The target is a toxin from Burkholderia, possibly a single domain of the full protein, with this sequence: MPAKVRVVRLTPLAETDLEEIWLYTFETWSIEQAERYVGELTAAFERLARGEWVGRPSRARDGYLRCLVGSHVVFFRETAHTLDVIRVLHQRMDVDRYL

The site is mostly helical, mixes acidic and hydrophobic side chains, and includes a short stretch of strand. The binder is a 122-residue nanobody that starts as: EVQLVESGGGLVQPGGSLTLSCAASGFISRFDTMAWYRQAPGKKRELVAGISSRGRTAYMDSVKGRFTISRDNAKNSVYLQMNSLRAEDTAVYYCAALDRSGTSYFSFRFYWGQGTLVTVSS

Numbering runs sequentially along each chain and follows no antibody scheme. The site's acidic residues include target E15, E19, E20 and E27, interspersed with hydrophobic L18, W22, L23 and F26. All structures and effects on binding described here come from computation, and none has been measured.

Round 1 makes the substitution T33->Y in the binder's CDR1, which is predicted to be highly deleterious. Binder T33 rests against target E19 and hydrogen bonds to it, partly through backbone atoms. The variant cannot be placed reliably on the target, so it is only an inference that the aromatic ring is too large here.

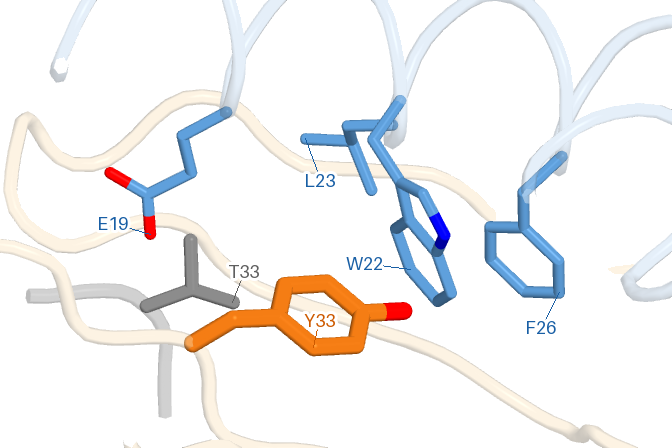
Binder T33->Y is shown with the old side chain in gray, the new one in orange, and target E19, W22, L23 and F26 in blue. Each close-up shows one of several predicted models, with close polar atoms joined by dashes; a bond that most other predictions lack is treated as absent in the text.

Round 2 combines R54->V in CDR2 with F108->V in CDR3 and ranks far worse than the start. Binder R54 lies against target T16 and forms salt bridges with D17 and E20, while binder F108 covers target W22, E35 and V38. Valine offers neither the charge nor the broad ring, but the variant's placement is uncertain and neither substitution can be singled out.

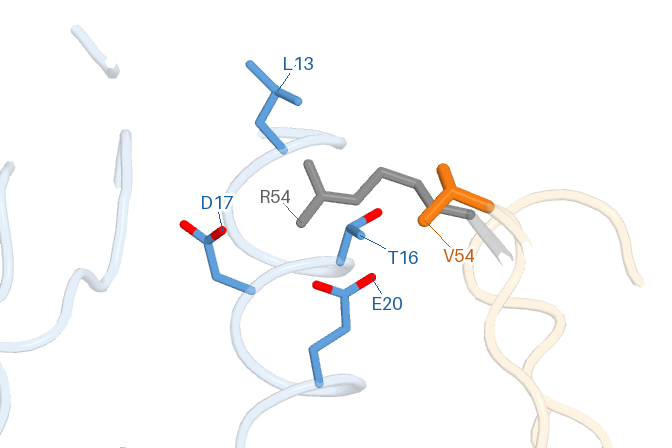
R54->V is overlaid on the earlier design's pose, with target L13, T16, D17 and E20.

In round 3, T33->R and Y105->V are predicted to diminish binding sharply. Binder Y105, in CDR3, touches target V8, L10 and T42 and hydrogen bonds to E46. No dependable complex emerges. Arginine may be too long for position 33 despite complementing the charge of target E19, or valine too short to replace the tyrosine.

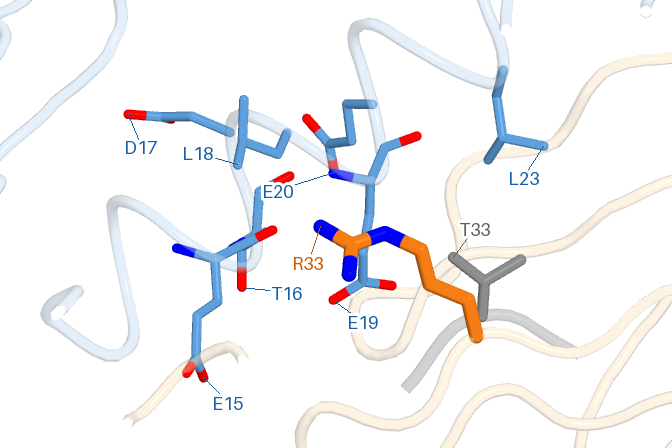
T33->R is overlaid on the earlier design's pose, with target E15 through E20 and L23.

Round 4 pairs T33->D with G50->P and ranks much worse, leaving the binding mode unresolved. Aspartate would bring a negative charge next to target E19. Binder G50, in CDR2, only grazes target L23, and proline could crowd that spot or distort the backbone. Either could account for the result.

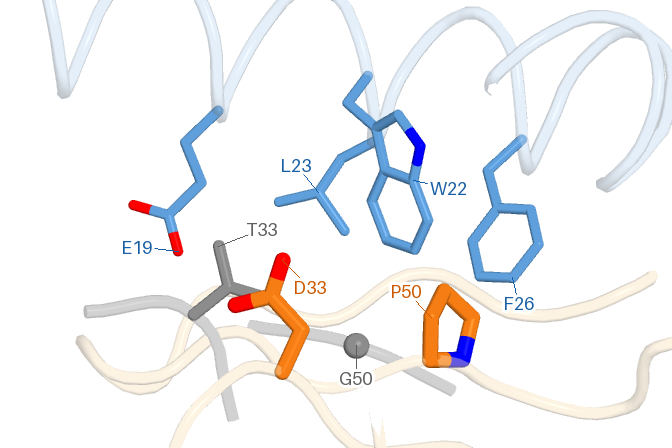
T33->D and G50->P appear with target E19, W22, L23 and F26.

Round 5 introduces Y59->N and Y105->F, a pair predicted to be deleterious. Binder N59 keeps the backbone hydrogen bond to target E27. Lacking the hydroxyl, binder F105 loses the bond to target E46 and leaves V8 and T42, settling against L10 and E15. Binder S52 also loses its packing against target E20. The missing hydroxyl is a plausible cause, though it is not tested alone.

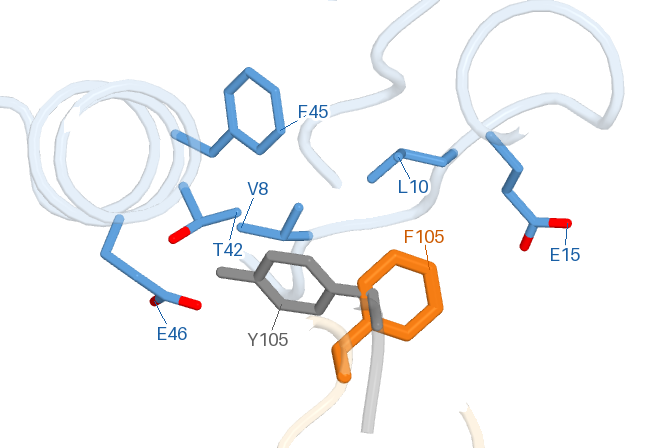
Y105->F appears with target V8, L10, E15, T42, F45 and E46.

The substitutions of round 6, S52->K and F110->N, are predicted to be severely damaging. Binder S52 hydrogen bonds to target E20, and binder F110 leans on target W22. With no trustworthy model of the variant, one can only suggest that lysine overfills a serine's space or that asparagine is a poor partner for tryptophan.

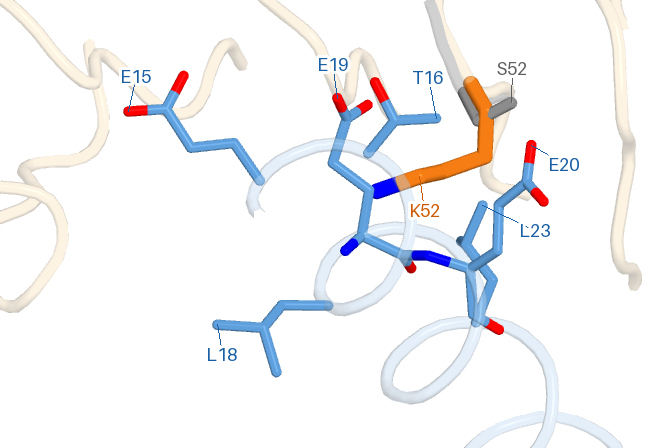
S52->K is overlaid on the earlier design's pose, with target E15, T16, L18, E19, E20 and L23.

Round 7 joins G50->S to Y105->F and ranks far worse. Where glycine brushed target L23 and tyrosine bonded to target E46, the new contacts cannot be established. Since Y105->F also features in the milder loss of round 5, suspicion falls on adding a side chain at binder position 50.

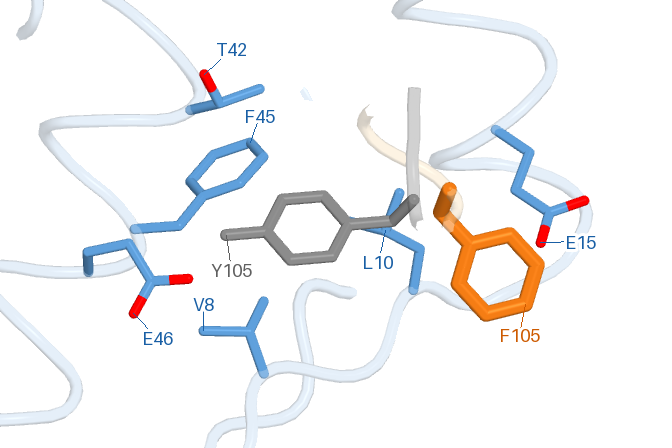
Y105->F is drawn beside target V8, L10, E15, T42, F45 and E46.

With D32->N and S52->R, round 8 is predicted to diminish binding greatly. Neutralizing binder D32 should ease repulsion from target E19, yet the variant finds no clear position on the target. As in round 6, a long cation replaces the serine bonded to target E20, suggesting that fit matters more there than charge.

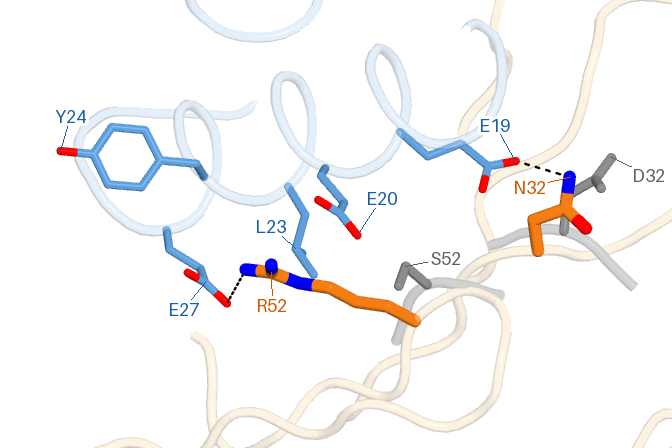
S52->R and D32->N appear with target E19, E20, L23, Y24 and E27.

Round 9 tries R54->Q with Y59->N and ranks worse. Binder Q54 loses the salt bridges and merely skims target T16 and E20, while binder N59 loses the backbone bond to target E27. Binder R56 gains contact with target L23 and a salt bridge to E27, but binder T33 and S52 no longer sit snugly against target E19 and E20. The hold on the acidic patch seems to loosen overall.

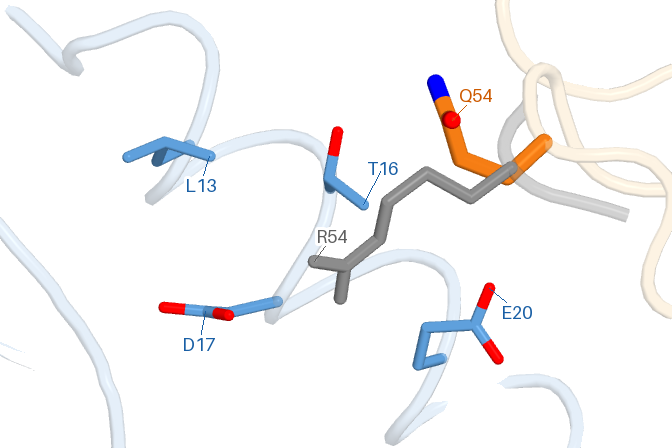
R54->Q appears with target L13, T16, D17 and E20.

Round 10 tests R54->N alone, and it is predicted to be strongly deleterious. Asparagine cannot reproduce the salt bridges to target D17 and E20, but neither can glutamine, whose variant fares less badly. No reliable complex is obtained, and the contacts do not explain the size of the loss. The start remains the best design so far.

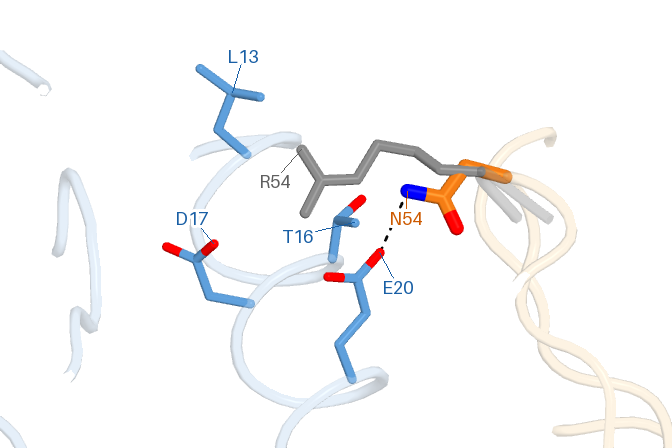
R54->N is drawn beside target L13, T16, D17 and E20.

Round 11 makes R100->F in CDR3, which is predicted to boost binding and is carried forward. Binder R100 forms a salt bridge with target E15, whereas F100 nestles against target L18, E19 and W22. Binder L98 now also reaches target W22, although binder L47 loses target I31 and binder Y105 loses target L10. Covering the hydrophobic part of the helix appears to be worth more than the ion pair.

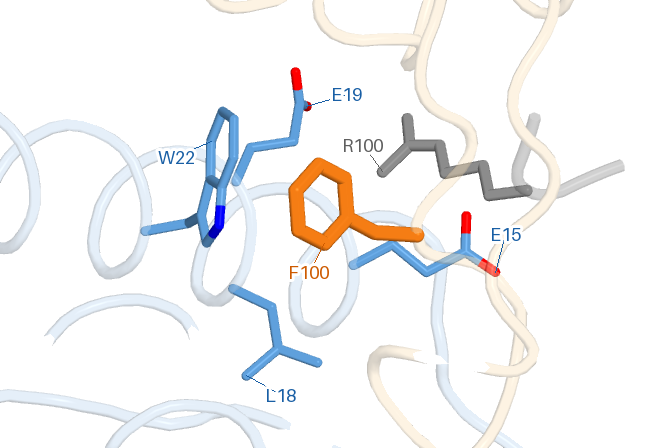
R100->F appears with target E15, L18, E19 and W22, the old binder overlaid on the new pose.

In round 12, T33->L with R54->G is predicted to be neutral relative to the F100 design and is not kept. Binder L33 gives up the hydrogen bonds to target E19, stays against E19 and L23, and adds W22. Binder G54 loses the salt bridge to target E20, while binder S53 gains a hydrogen bond to target T16. Neither original side chain is indispensable in this setting, perhaps because the new contacts offset the old.

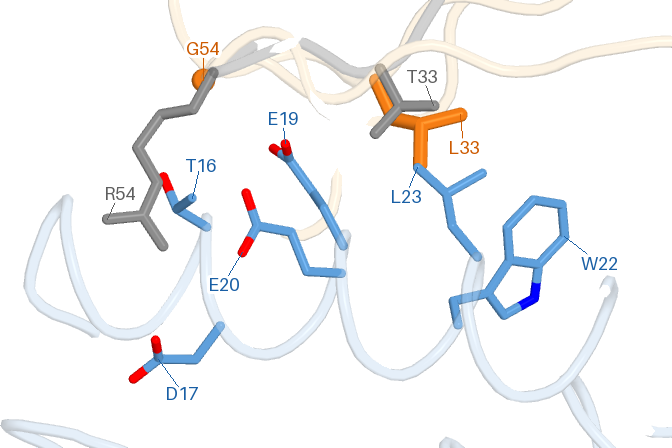
T33->L and R54->G appear with target T16, D17, E19, E20, W22 and L23.

Round 13 combines F31->R and R56->S and ranks better, becoming the best design so far. Binder F31 has no lasting target contact, but R31 reaches target P12. Binder R56 lies along target E20 and Y24, whereas S56 hydrogen bonds to E20. Binder T33 and L47 gain contact with target W22 and I31, respectively, while target E20 loses its salt bridge to binder R54 and its packing with binder S52. Either substitution, or both, could supply the gain.

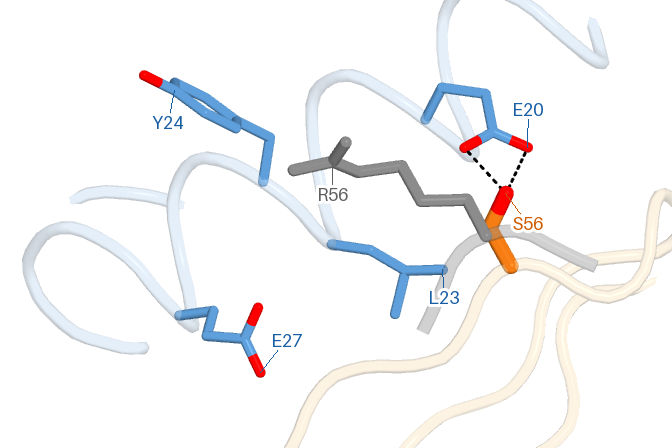
R56->S appears with target E20, L23, Y24 and E27.

S104->D, in round 14, is predicted to be tolerated without benefit and is not adopted. Binder S104 only brushes target V7, V8 and E46, and D104 stays just as loosely near the first two, consistent with a peripheral position. Binder R31 loses its contact with target P12 at no evident cost.

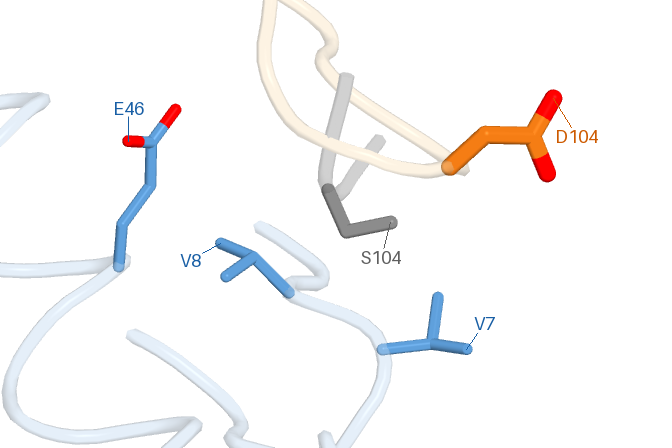
S104->D appears with target V7, V8 and E46.

Round 15 makes S56->W and ranks about level with the best design so far, so serine stays. Tryptophan trades the hydrogen bond to target E20 for packing across E20, L23 and Y24. Binder T33 also gains contact with target L23, as do binder S52 and R54 with target E20. Position 56 evidently has room for a large ring, but the added contact brings no predicted advantage.

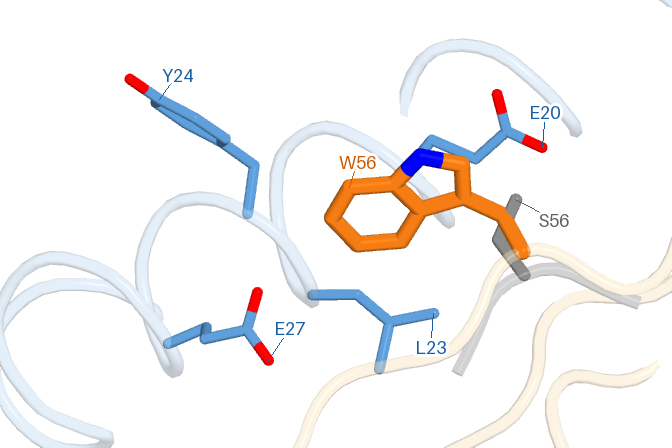
S56->W is drawn beside target E20, L23, Y24 and E27.

Round 16 pairs G102->A with S104->D, is predicted to be neutral, and is set aside. Binder G102 skims target V8, R9, L10 and E15, and binder S104 is similarly marginal. Neither replacement holds a steady contact, which suggests that these CDR3 positions contribute little.

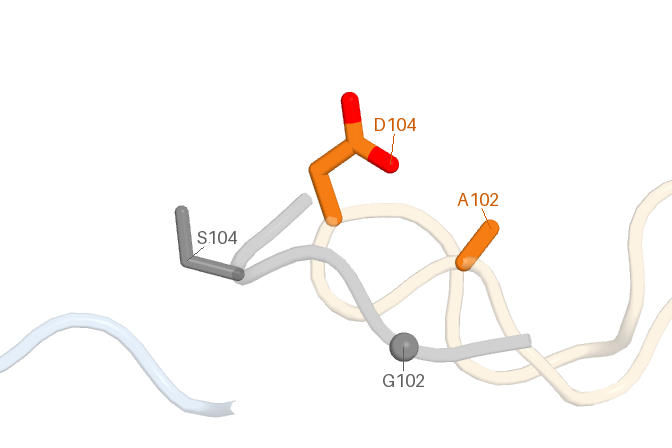
G102->A and S104->D are shown with the old binder overlaid on the new pose and no target residue near enough to draw.

Round 17 introduces G50->T, which is predicted to be very damaging and is discarded. Glycine makes only glancing contact with target L23, yet the threonine variant has no credible placement. Every variant that replaces binder G50 ranks far worse, and here the substitution stands alone. The likely inference is that the target helix approaches too closely to allow a side chain.

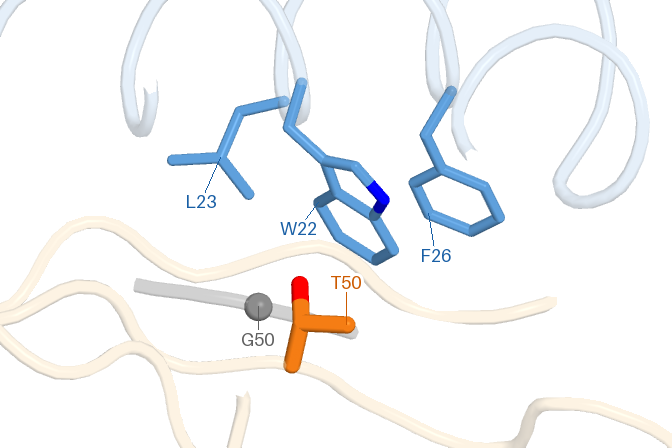
G50->T appears with target W22, L23 and F26.

The best design overall is that of round 13, carrying F31->R, R56->S and R100->F. It ranks far better than the start, and its interface is predicted with confidence. Its sequence is: EVQLVESGGGLVQPGGSLTLSCAASGFISRRDTMAWYRQAPGKKRELVAGISSRGSTAYMDSVKGRFTISRDNAKNSVYLQMNSLRAEDTAVYYCAALDFSGTSYFSFRFYWGQGTLVTVSS

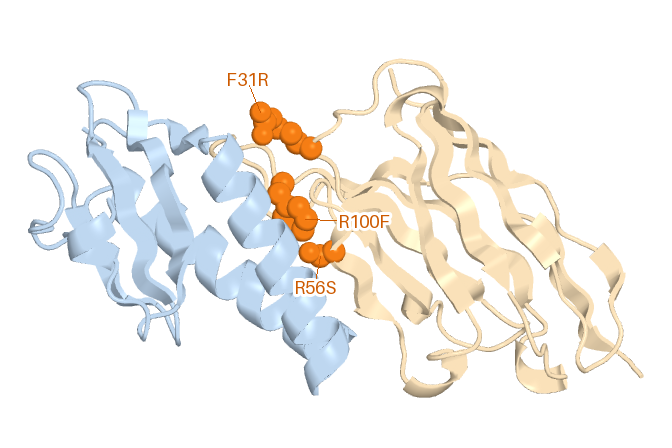
The whole final complex shows the target in pale blue, the binder in pale orange, and side chains that differ from the start as orange spheres.

The predictions favor a binder that surrounds target W22 with hydrophobic side chains. Binder L47, L98, F100 and F108 do this, extending to target L18, F26, I31 and V38. Phenylalanine in place of arginine at position 100 is the only gain traced to a single substitution. The acidic residues are met largely by small hydrogen-bonding groups: binder T33 and S53 at target E19, and binder S52 and S56 at target E20. Target E27 is held by a backbone bond with binder Y59 and a salt bridge with binder K64.

The predictions also favor keeping glycine at binder position 50 and avoiding tyrosine at 33 and asparagine at 54. On the weaker evidence of paired substitutions, they disfavor charged residues at 33, long cations at 52, and shrinking the aromatics at 108 and 110. Variants replacing Y105 also rank worse, though it is not among the final contacts. Positions 56, 102 and 104 allow more freedom, and leucine at 33 is tolerated together with glycine at 54. Acidic as this site is, close fit and hydrophobic coverage appear to be better guides to predicted binding than added positive charge.